# Reshaping an antibody Fv against a MoaD/ThiS family protein

Our target is a MoaD/ThiS family protein from an unclassified Streptomyces.

Target sequence: MYRVTIIRKGQPADRRTATTGGDLRNIVYDVIRAEGSEITDSDHSGLIRLIGNARSMADVDGFAALEFGDTAITIRSHIA

Starting Fv, numbered sequentially along VH and along VL: VH: QVQLLESGAELARPGASVKLSCKASGYTYFDYAIQWVRQRPGQGLEWIGAIYFFDGIARYSQKFKGKATLTADTSSSTASMQLSSLASEDSAVYYCARGIVKLDYWGQGTSVTVSS VL: DIQMTQSPSSLSASLGGKVTITCKANQDIDRLVAWYQHKPGKGPRLLIYYASFLESGISSRFSGSGSGRDYSFSISNLEPEDAATYYCLQYFRNRYTFGGGTKLEIK

Predicted complex (target, then binder):
């Protein structure tokens, strides 16, 4: 289980919980769509690996961060 | 309107330490990282490391582990880098920049000169 | 650490032309590549992120592509202000490596 924080310029932090890699992937895709960026078929495989690597980093180091446009996503491994 | 103001030039002897600072002003963003980058004379950019303000987590280039120590003080909006065991190859301009990927606010650079 | 091999180290091109710069990583970096323009006396300027996403406010004359270990950056319809040094930056797993840079001259 992961605590996910979405940080947008000039907005309060949006805090969510991701139980699965699918939940985390959905959060990341929602952020990318909100930034207006086009997602191609070749982008999907890279994003899946990106999310998997971010999960792994959060598990090992307790923290990972991603950024798209003006939006940052921080990911923490929540044990309990 | 965001500005990053770096501390002034440093002159040091080999083996010494210096502490560089990077203060943000005009700030309206939350939960960002400060990146540290250097440029040695006649060379390209080298990433040193990053620090995240909200929890103080730092990440370092392997080359700079043991050389650089990054800290952040959220109350003063100041990031700091201590460089230890200085050698002549550490003479460079040191930049701070804000962001994880989007480095759209850069400091003016701090010159560090190491000479005997 | 991930190594980024950027080529060429310098190039010269005519106004209105097109140039392409490449970066190769020593491992798969999942499109986590950004491209920066650096002019003397200024901080670098972000142009492209996530291999192909154009930064807000940046001309569509700049483009990026690639996957796995191999990434490309192009400038079309070159203008005098495009003279600069260009860098790729990998940011896989929140660890960062710049390429060696490419100095572009406009003749």
């Amino acid at each position: 289980m992961y605590r996910v924080t979405i940080i947008r310029k000039g907005q309060p932090a949006d805090r969510r919980t991701a139980t699965t890699g699918g939940d985390l992937r959905n959060i990341v895709y929602d952020v990318i769509r909100a930034e207006g960026s086009e997602i191609t078929d070749s982008d999907h495989s890279g994003l899946i690996r990106l999310i998997g690597n971010a999960r792994s980093m959060a598990d090992v180091d307790g923290f990972a961060a991603l950024e798209f446009g003006d939006t940052a996503i921080t990911i923490r491994s929540h044990i309990a | 309107q965001v500005q990053l103001l770096e501390s002034g030039a440093e002159l040091a002897r080999p083996g010494a330490s210096v502490k560089l600072s990077c203060k943000a002003s005009g700030y309206t963003y939350f939960d960002y990282a400060i990146q540290w980058v250097r440029q040695r004379p006649g060379q390209g950019l080298e990433w040193i490391g990053a620090i995240y303000f909200f929890d103080g987590i730092a990440r370092y280039s392997q080359k700079f582990k043991g050389k650089a120590t990054l800290t952040a003080d959220t109350s003063s909006s100041t990031a700091s880098m201590q460089l230890s065991s200085l050698a002549s190859e550490d003479s460079a301009v040191y930049y701070c920049a804000r962001g994880i990927v989007k480095l759209d606010y850069w400091g003016q650079g701090t010159s560090v000169t190491v000479s005997s | 650490d991930i190594q980024m091999t950027q080529s060429p180290s310098s190039l010269s091109a005519s106004l209105g032309g097109k140039v392409t710069i490449t970066c190769k990583a020593n491992q798969d970096i999942d499109r986590l590549v950004a491209w920066y323009q650096h002019k003397p006396g200024k901080g670098p300027r972000l142009l492209i992120y996530y291999a192909s996403f154009l930064e807000s406010g940046i001309s569509s004359r700049f483009s990026g592509s690639g996957s796995g270990r191999d990434y490309s950056f192009s400038i079309s319809n070159l203008e005098p202000e495009d003279a600069a040094t260009y860098y790729c930056l990998q940011y896989f797993r929140n660890r960062y490596t710049f390429g060696g840079g490419t100095k572009l001259e406009i003749k």

Every structure and effect here is computed, with outcomes judged from a predicted interface and nothing measured.

## 1. VH Arg98Lys + VL Tyr50Asp

Given VH Arg98Lys + VL Tyr50Asp, predicted binding rises. VH position 98, in CDR-H3, makes no lasting contact either way. In CDR-L2, VL Tyr50 rests on target Leu47 and Leu50, whereas aspartate has no stable partner. The Fv shifts, bringing VH Tyr32 against target Glu67 and Ala72. We cannot yet separate the changes, and both enter the incumbent, our best design so far.

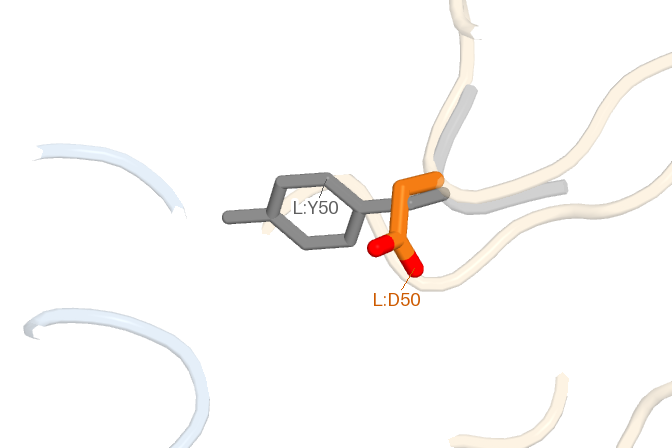
VL Tyr50Asp, with no target residue near enough to draw; close-ups show old side chains in gray, new ones in orange and target residues in blue. The close-ups each come from a single predicted structure, whose polar contacts are dashed; the text follows the consensus of the predictions, so the two can differ.

## 2. VH Gly99Lys

The computed effect of VH Gly99Lys is a large decrease in binding. This CDR-H3 glycine just grazes target Glu67. Lysine might seem a natural partner for that acid, but the model finds no reliable pose. Perhaps the loop needs glycine's small size or flexibility, and we keep it.

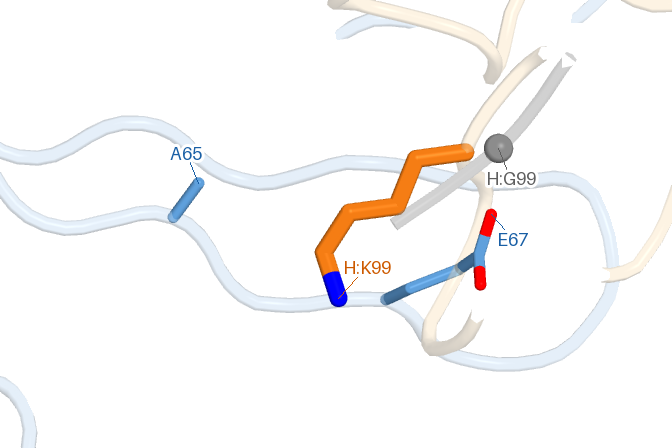
VH Gly99Lys, overlaid on the earlier pose beside target Ala65 and Glu67.

## 3. VH Asp55Asn + VL Arg93Gly

Carrying VH Asp55Asn + VL Arg93Gly, the Fv is predicted to bind more weakly than the incumbent. VH Asp55, in CDR-H2, touches target Phe63 and hydrogen-bonds to Thr74. VL Arg93, in CDR-L3, bonds to target Ser56 and lies along Met57. The mutant cannot be placed confidently, and either loss could be responsible, so both are discarded.

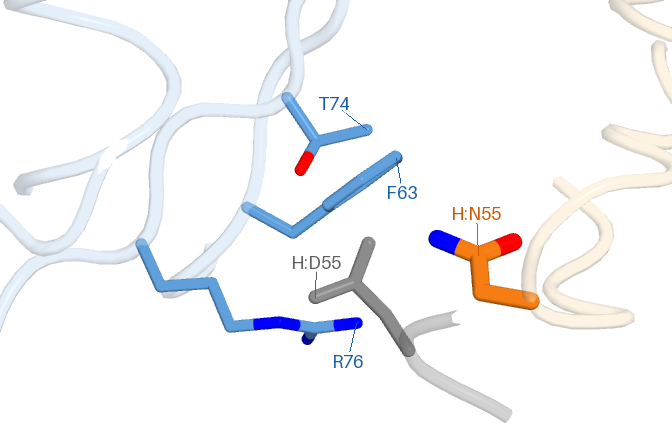
VH Asp55Asn with target Phe63, Thr74 and Arg76.

## 4. VL Arg93Gly + VL Asn94Met

With VL Arg93Gly + VL Asn94Met, modelled binding drops. Glycine gives up arginine's hold on target Ser56 and Met57. Next door, VL Asn94 hydrogen-bonds to the backbone of target Ala65, which methionine's nonpolar side chain cannot do. Both new residues only brush the surface, and the incumbent stands.

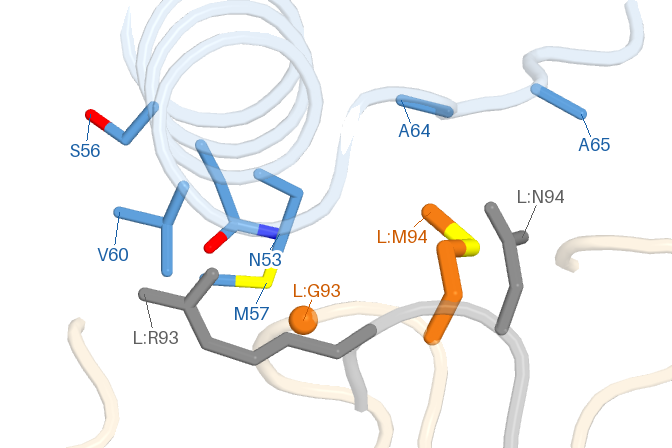
VL Arg93Gly + VL Asn94Met near target Asn53, Ser56, Met57 and Ala65.

## 5. VH Phe54Tyr + VH Asp104Ser + VL Asn94His

For VH Phe54Tyr + VH Asp104Ser + VL Asn94His, the prediction is an increase in binding. The CDR-H2 ring at VH 54 stays on target Ile7, and VH 104 has no persistent contact before or after. VL His94 trades the bond to target Ala65 for packing against Ala54. Meanwhile CDR-H1 engages the target's loops, with VH Tyr27 on Asp70 and VH Phe30 on Arg8. All three changes go forward, with the credit unassigned.

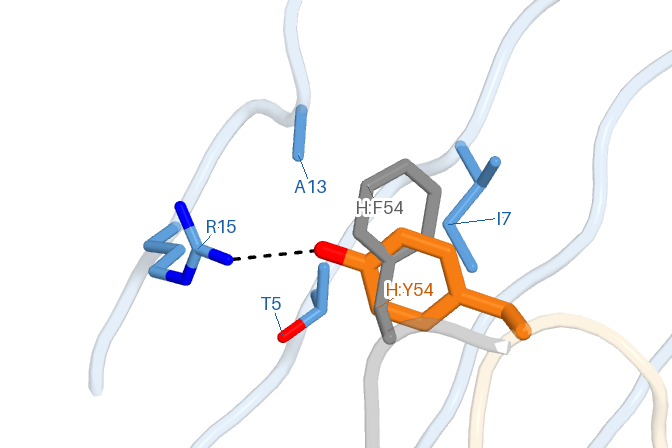
VH Phe54Tyr with target Thr5, Ile7, Ala13 and Arg15.

## 6. VL Asp50Tyr

Carrying VL Asp50Tyr, the Fv forms a far weaker predicted interaction than the incumbent. By now VL Asp50 has a salt bridge with target Arg49. The restored tyrosine instead leans on target Gly46 and Leu50, the pose moves, and CDR-H1 loses its packing against Asp70 and Arg8. This change is isolated, so aspartate is preferred here and stays. The ring may hold the Fv in a poorer orientation.

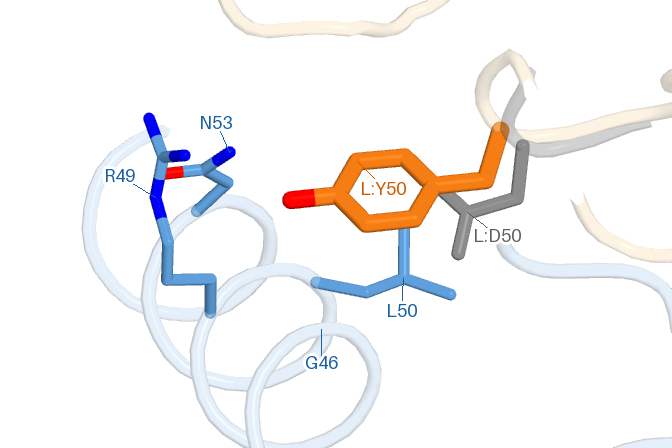
VL Asp50Tyr with target Gly46, Arg49, Leu50 and Asn53.

## 7. VH Arg59Leu + VL Tyr91Phe + VL Arg93Ser

Given VH Arg59Leu + VL Tyr91Phe + VL Arg93Ser, binding is expected to drop. Leucine removes a CDR-H2 salt bridge to target Asp61. In CDR-L3, VL 91 loses its backbone bond to target Asn53, and serine cannot match arginine's reach across Ser56, Met57 and Val60. The grip on this helix seems to loosen as the pose shifts. We keep none of the three.

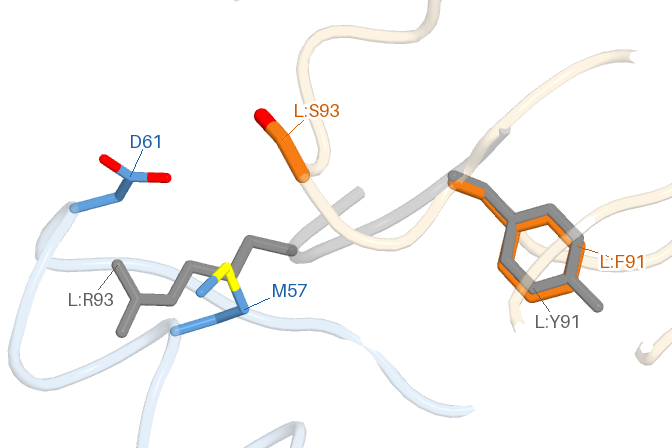
VL Arg93Ser + VL Tyr91Phe near target Met57 and Asp61.

## 8. VH Tyr52Thr + VH Ile57Tyr + VL Arg93Leu

The modelled effect of VH Tyr52Thr + VH Ile57Tyr + VL Arg93Leu is a steep decrease in binding. In the incumbent, VH Tyr52 and VH Ile57 both cover target Phe63. Shrinking one and enlarging the other may spoil that hydrophobic fit, while leucine lacks the polar tip of VL Arg93. No dependable pose emerges to tell us which matters, and the set is dropped.

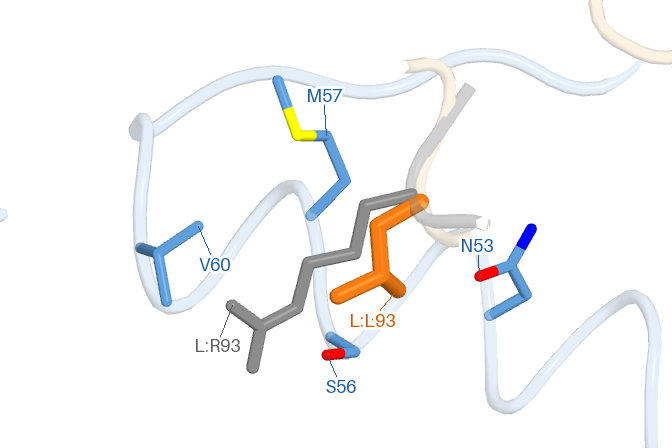
VL Arg93Leu, overlaid on the earlier pose beside target Asn53, Ser56, Met57 and Val60.

## 9. VL Leu32Asn

Carrying VL Leu32Asn, the Fv is predicted to bind more strongly than the incumbent. The CDR-L1 leucine sits against target Arg49 and Asn53, while asparagine makes no regular contact. So where is the gain? The Fv resettles, and although CDR-H1 loses some earlier contacts, VH Tyr27 meets target Lys9, VH Tyr29 meets Ile7, and VH Thr28 pairs backbone to backbone with Gly10. Releasing VL here plausibly lets VH sit better. This is our new incumbent.

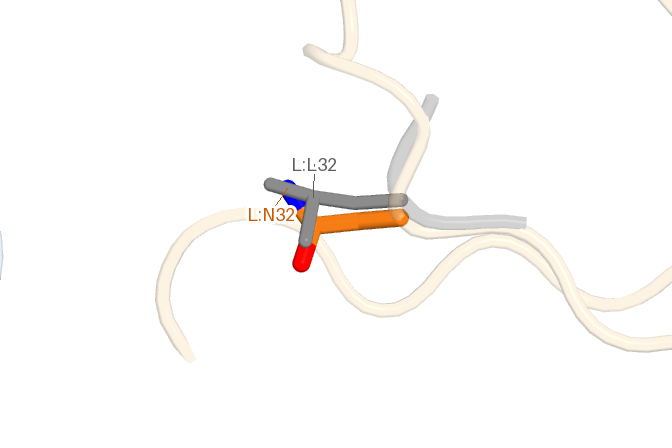
VL Leu32Asn, with no target residue close enough to show.

## 10. VL Asp30Trp

With VL Asp30Trp, computed binding falls sharply. This CDR-L1 aspartate forms a salt bridge with target Arg49. Tryptophan removes the charge and adds considerable bulk, either of which could explain why no credible pose is found. Aspartate stays.

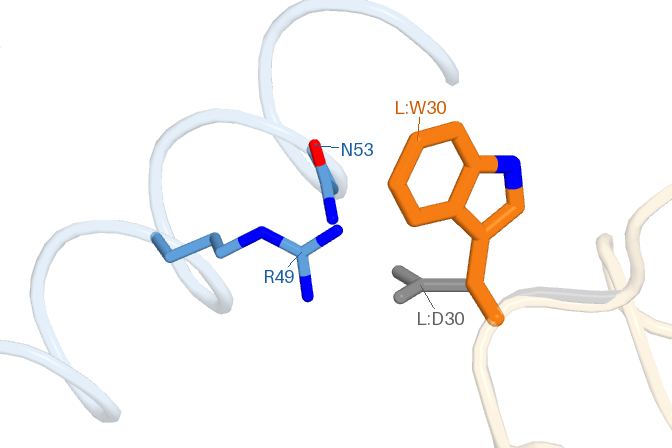
VL Asp30Trp, overlaid on the earlier pose beside target Arg49 and Asn53.

## 11. VL His94Asn

For VL His94Asn, the predicted change in binding is an increase. Both residues now touch target Met57 and Ala65 and bond to the Ala65 backbone. Elsewhere, VH Arg59 gains packing on target Phe63, and VH Lys98 loses a salt bridge to Asp70. The contacts do not clearly explain the gain, though the smaller amide may fit more easily. Asparagine returns to the incumbent.

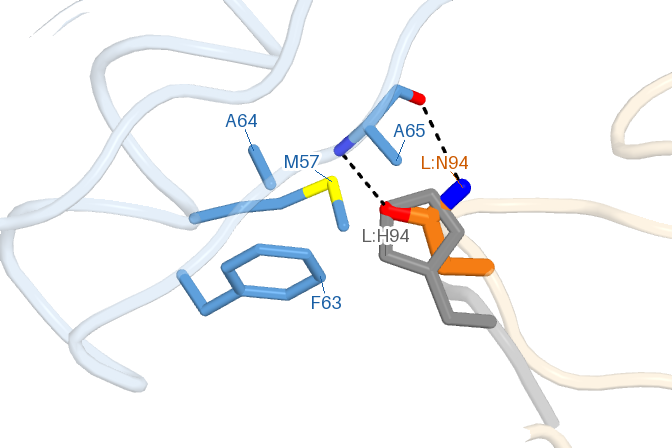
VL His94Asn with target Met57, Phe63, Ala64 and Ala65.

## 12. VH Ala58Thr + VL Arg31Asn + VL Asp50Tyr

Carrying VH Ala58Thr + VL Arg31Asn + VL Asp50Tyr, the Fv makes a much weaker modelled interaction than the incumbent. None of the original residues holds the target at this stage. The mutant docks differently, with VL Tyr50 against target Thr5 and Ile7 and bonded to Arg15, a patch otherwise used by VH. Mutant 6 makes tyrosine the likely culprit, although it is not isolated here. The incumbent remains.

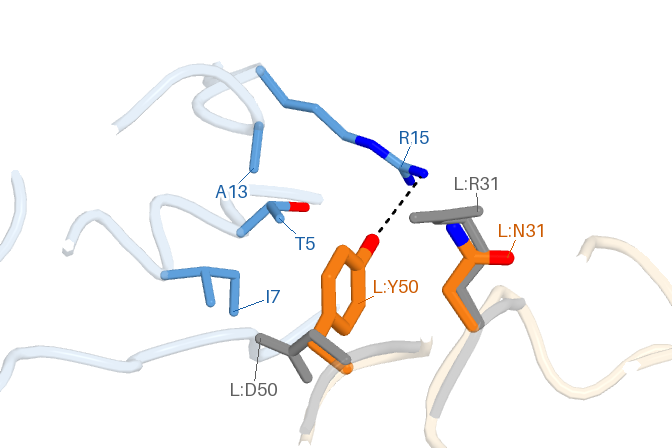
VL Asp50Tyr + VL Arg31Asn with target Thr5, Ile7, Ala13 and Arg15.

## 13. VH Ile100Leu

Given VH Ile100Leu, predicted binding drops heavily. This CDR-H3 isoleucine nestles against target Ala65 and Glu67, and its backbone bonds to Glu67. Leucine merely moves a branch, yet the model can no longer place the Fv with confidence. Shape apparently matters beyond hydrophobicity, so isoleucine is retained.

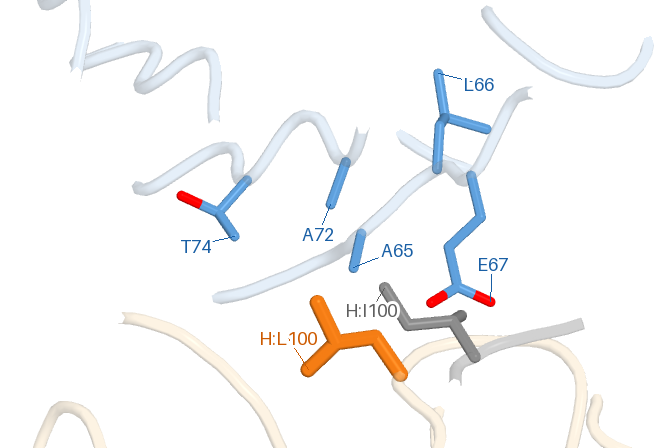
VH Ile100Leu, with target Ala65, Leu66, Glu67, Ala72 and Thr74.

## 14. VH Arg59Thr

For VH Arg59Thr, the computed change in binding is essentially none. Arginine bonds to the backbone of target Asp61 and touches Phe63, and threonine keeps neither contact. They seem dispensable in this pose, but with nothing gained the incumbent stays.

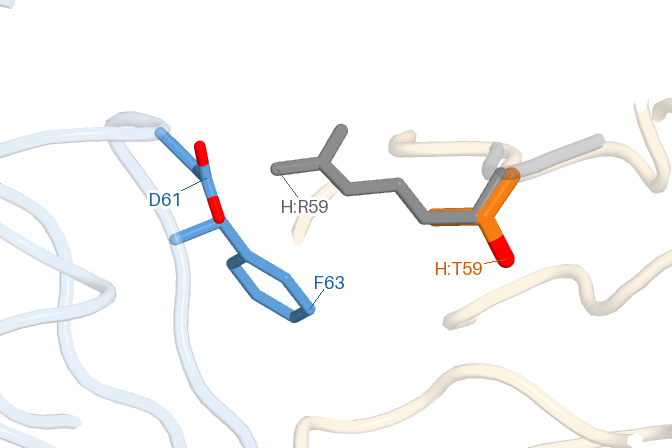
VH Arg59Thr near target Asp61 and Phe63.

## 15. VH Val101Ile

Carrying VH Val101Ile, the Fv has a predicted interaction that roughly matches the incumbent's. Both CDR-H3 residues press against target Glu67 and bond to it through their backbone. The extra carbon appears to be tolerated without helping, and valine is kept.

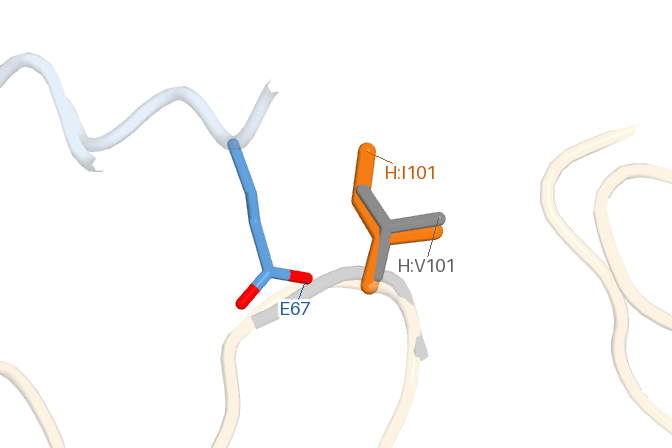
VH Val101Ile beside target Glu67.

## What this target wants

The best design is mutant 11, with a confidently modelled interface and predicted binding far above the start. It carries VH Phe54Tyr + VH Arg98Lys + VH Asp104Ser + VL Leu32Asn + VL Tyr50Asp.

Its sequence: VH: QVQLLESGAELARPGASVKLSCKASGYTYFDYAIQWVRQRPGQGLEWIGAIYFYDGIARYSQKFKGKATLTADTSSSTASMQLSSLASEDSAVYYCAKGIVKLSYWGQGTSVTVSS VL: DIQMTQSPSSLSASLGGKVTITCKANQDIDRNVAWYQHKPGKGPRLLIYDASFLESGISSRFSGSGSGRDYSFSISNLEPEDAATYYCLQYFRNRYTFGGGTKLEIK

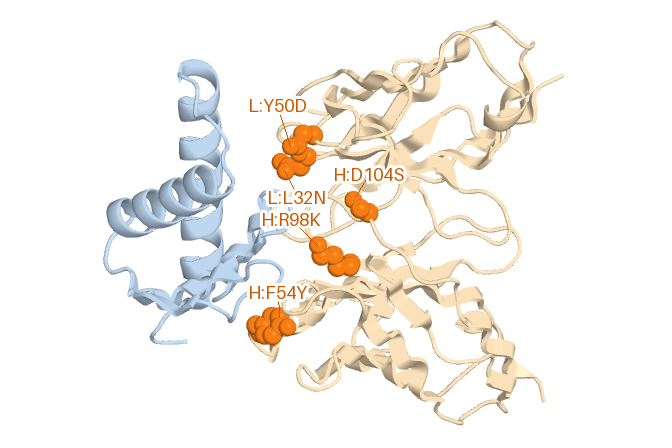
The final complex, with the target in pale blue, the Fv in pale orange and side chains that differ from the start as orange spheres.

The predictions favor an interface led by VH. Aromatic residues at VH 27, 29, 30, 32 and 54 cover the region around target Ile7, Lys9 and Asp70. VH Tyr52 and VH Ile57 supply hydrophobic packing on target Phe63, with VH Asp55 bonding to Thr74. CDR-H3 binds target Glu67 through its backbone, and does best with glycine at 99, isoleucine at 100 and either valine or isoleucine at 101.

From VL, the predictions favor an acid at 30 facing target Arg49, and asparagine at 94 for the Ala65 backbone. Arginine at VL 93, against target Met57, looks worth keeping, although it is never changed alone. At VL 32 and 50, small polar residues beat the leucine and tyrosine that touch the target more. The things to avoid are those larger residues, tryptophan at VL 30, and lysine or leucine at VH 99 and 100 respectively.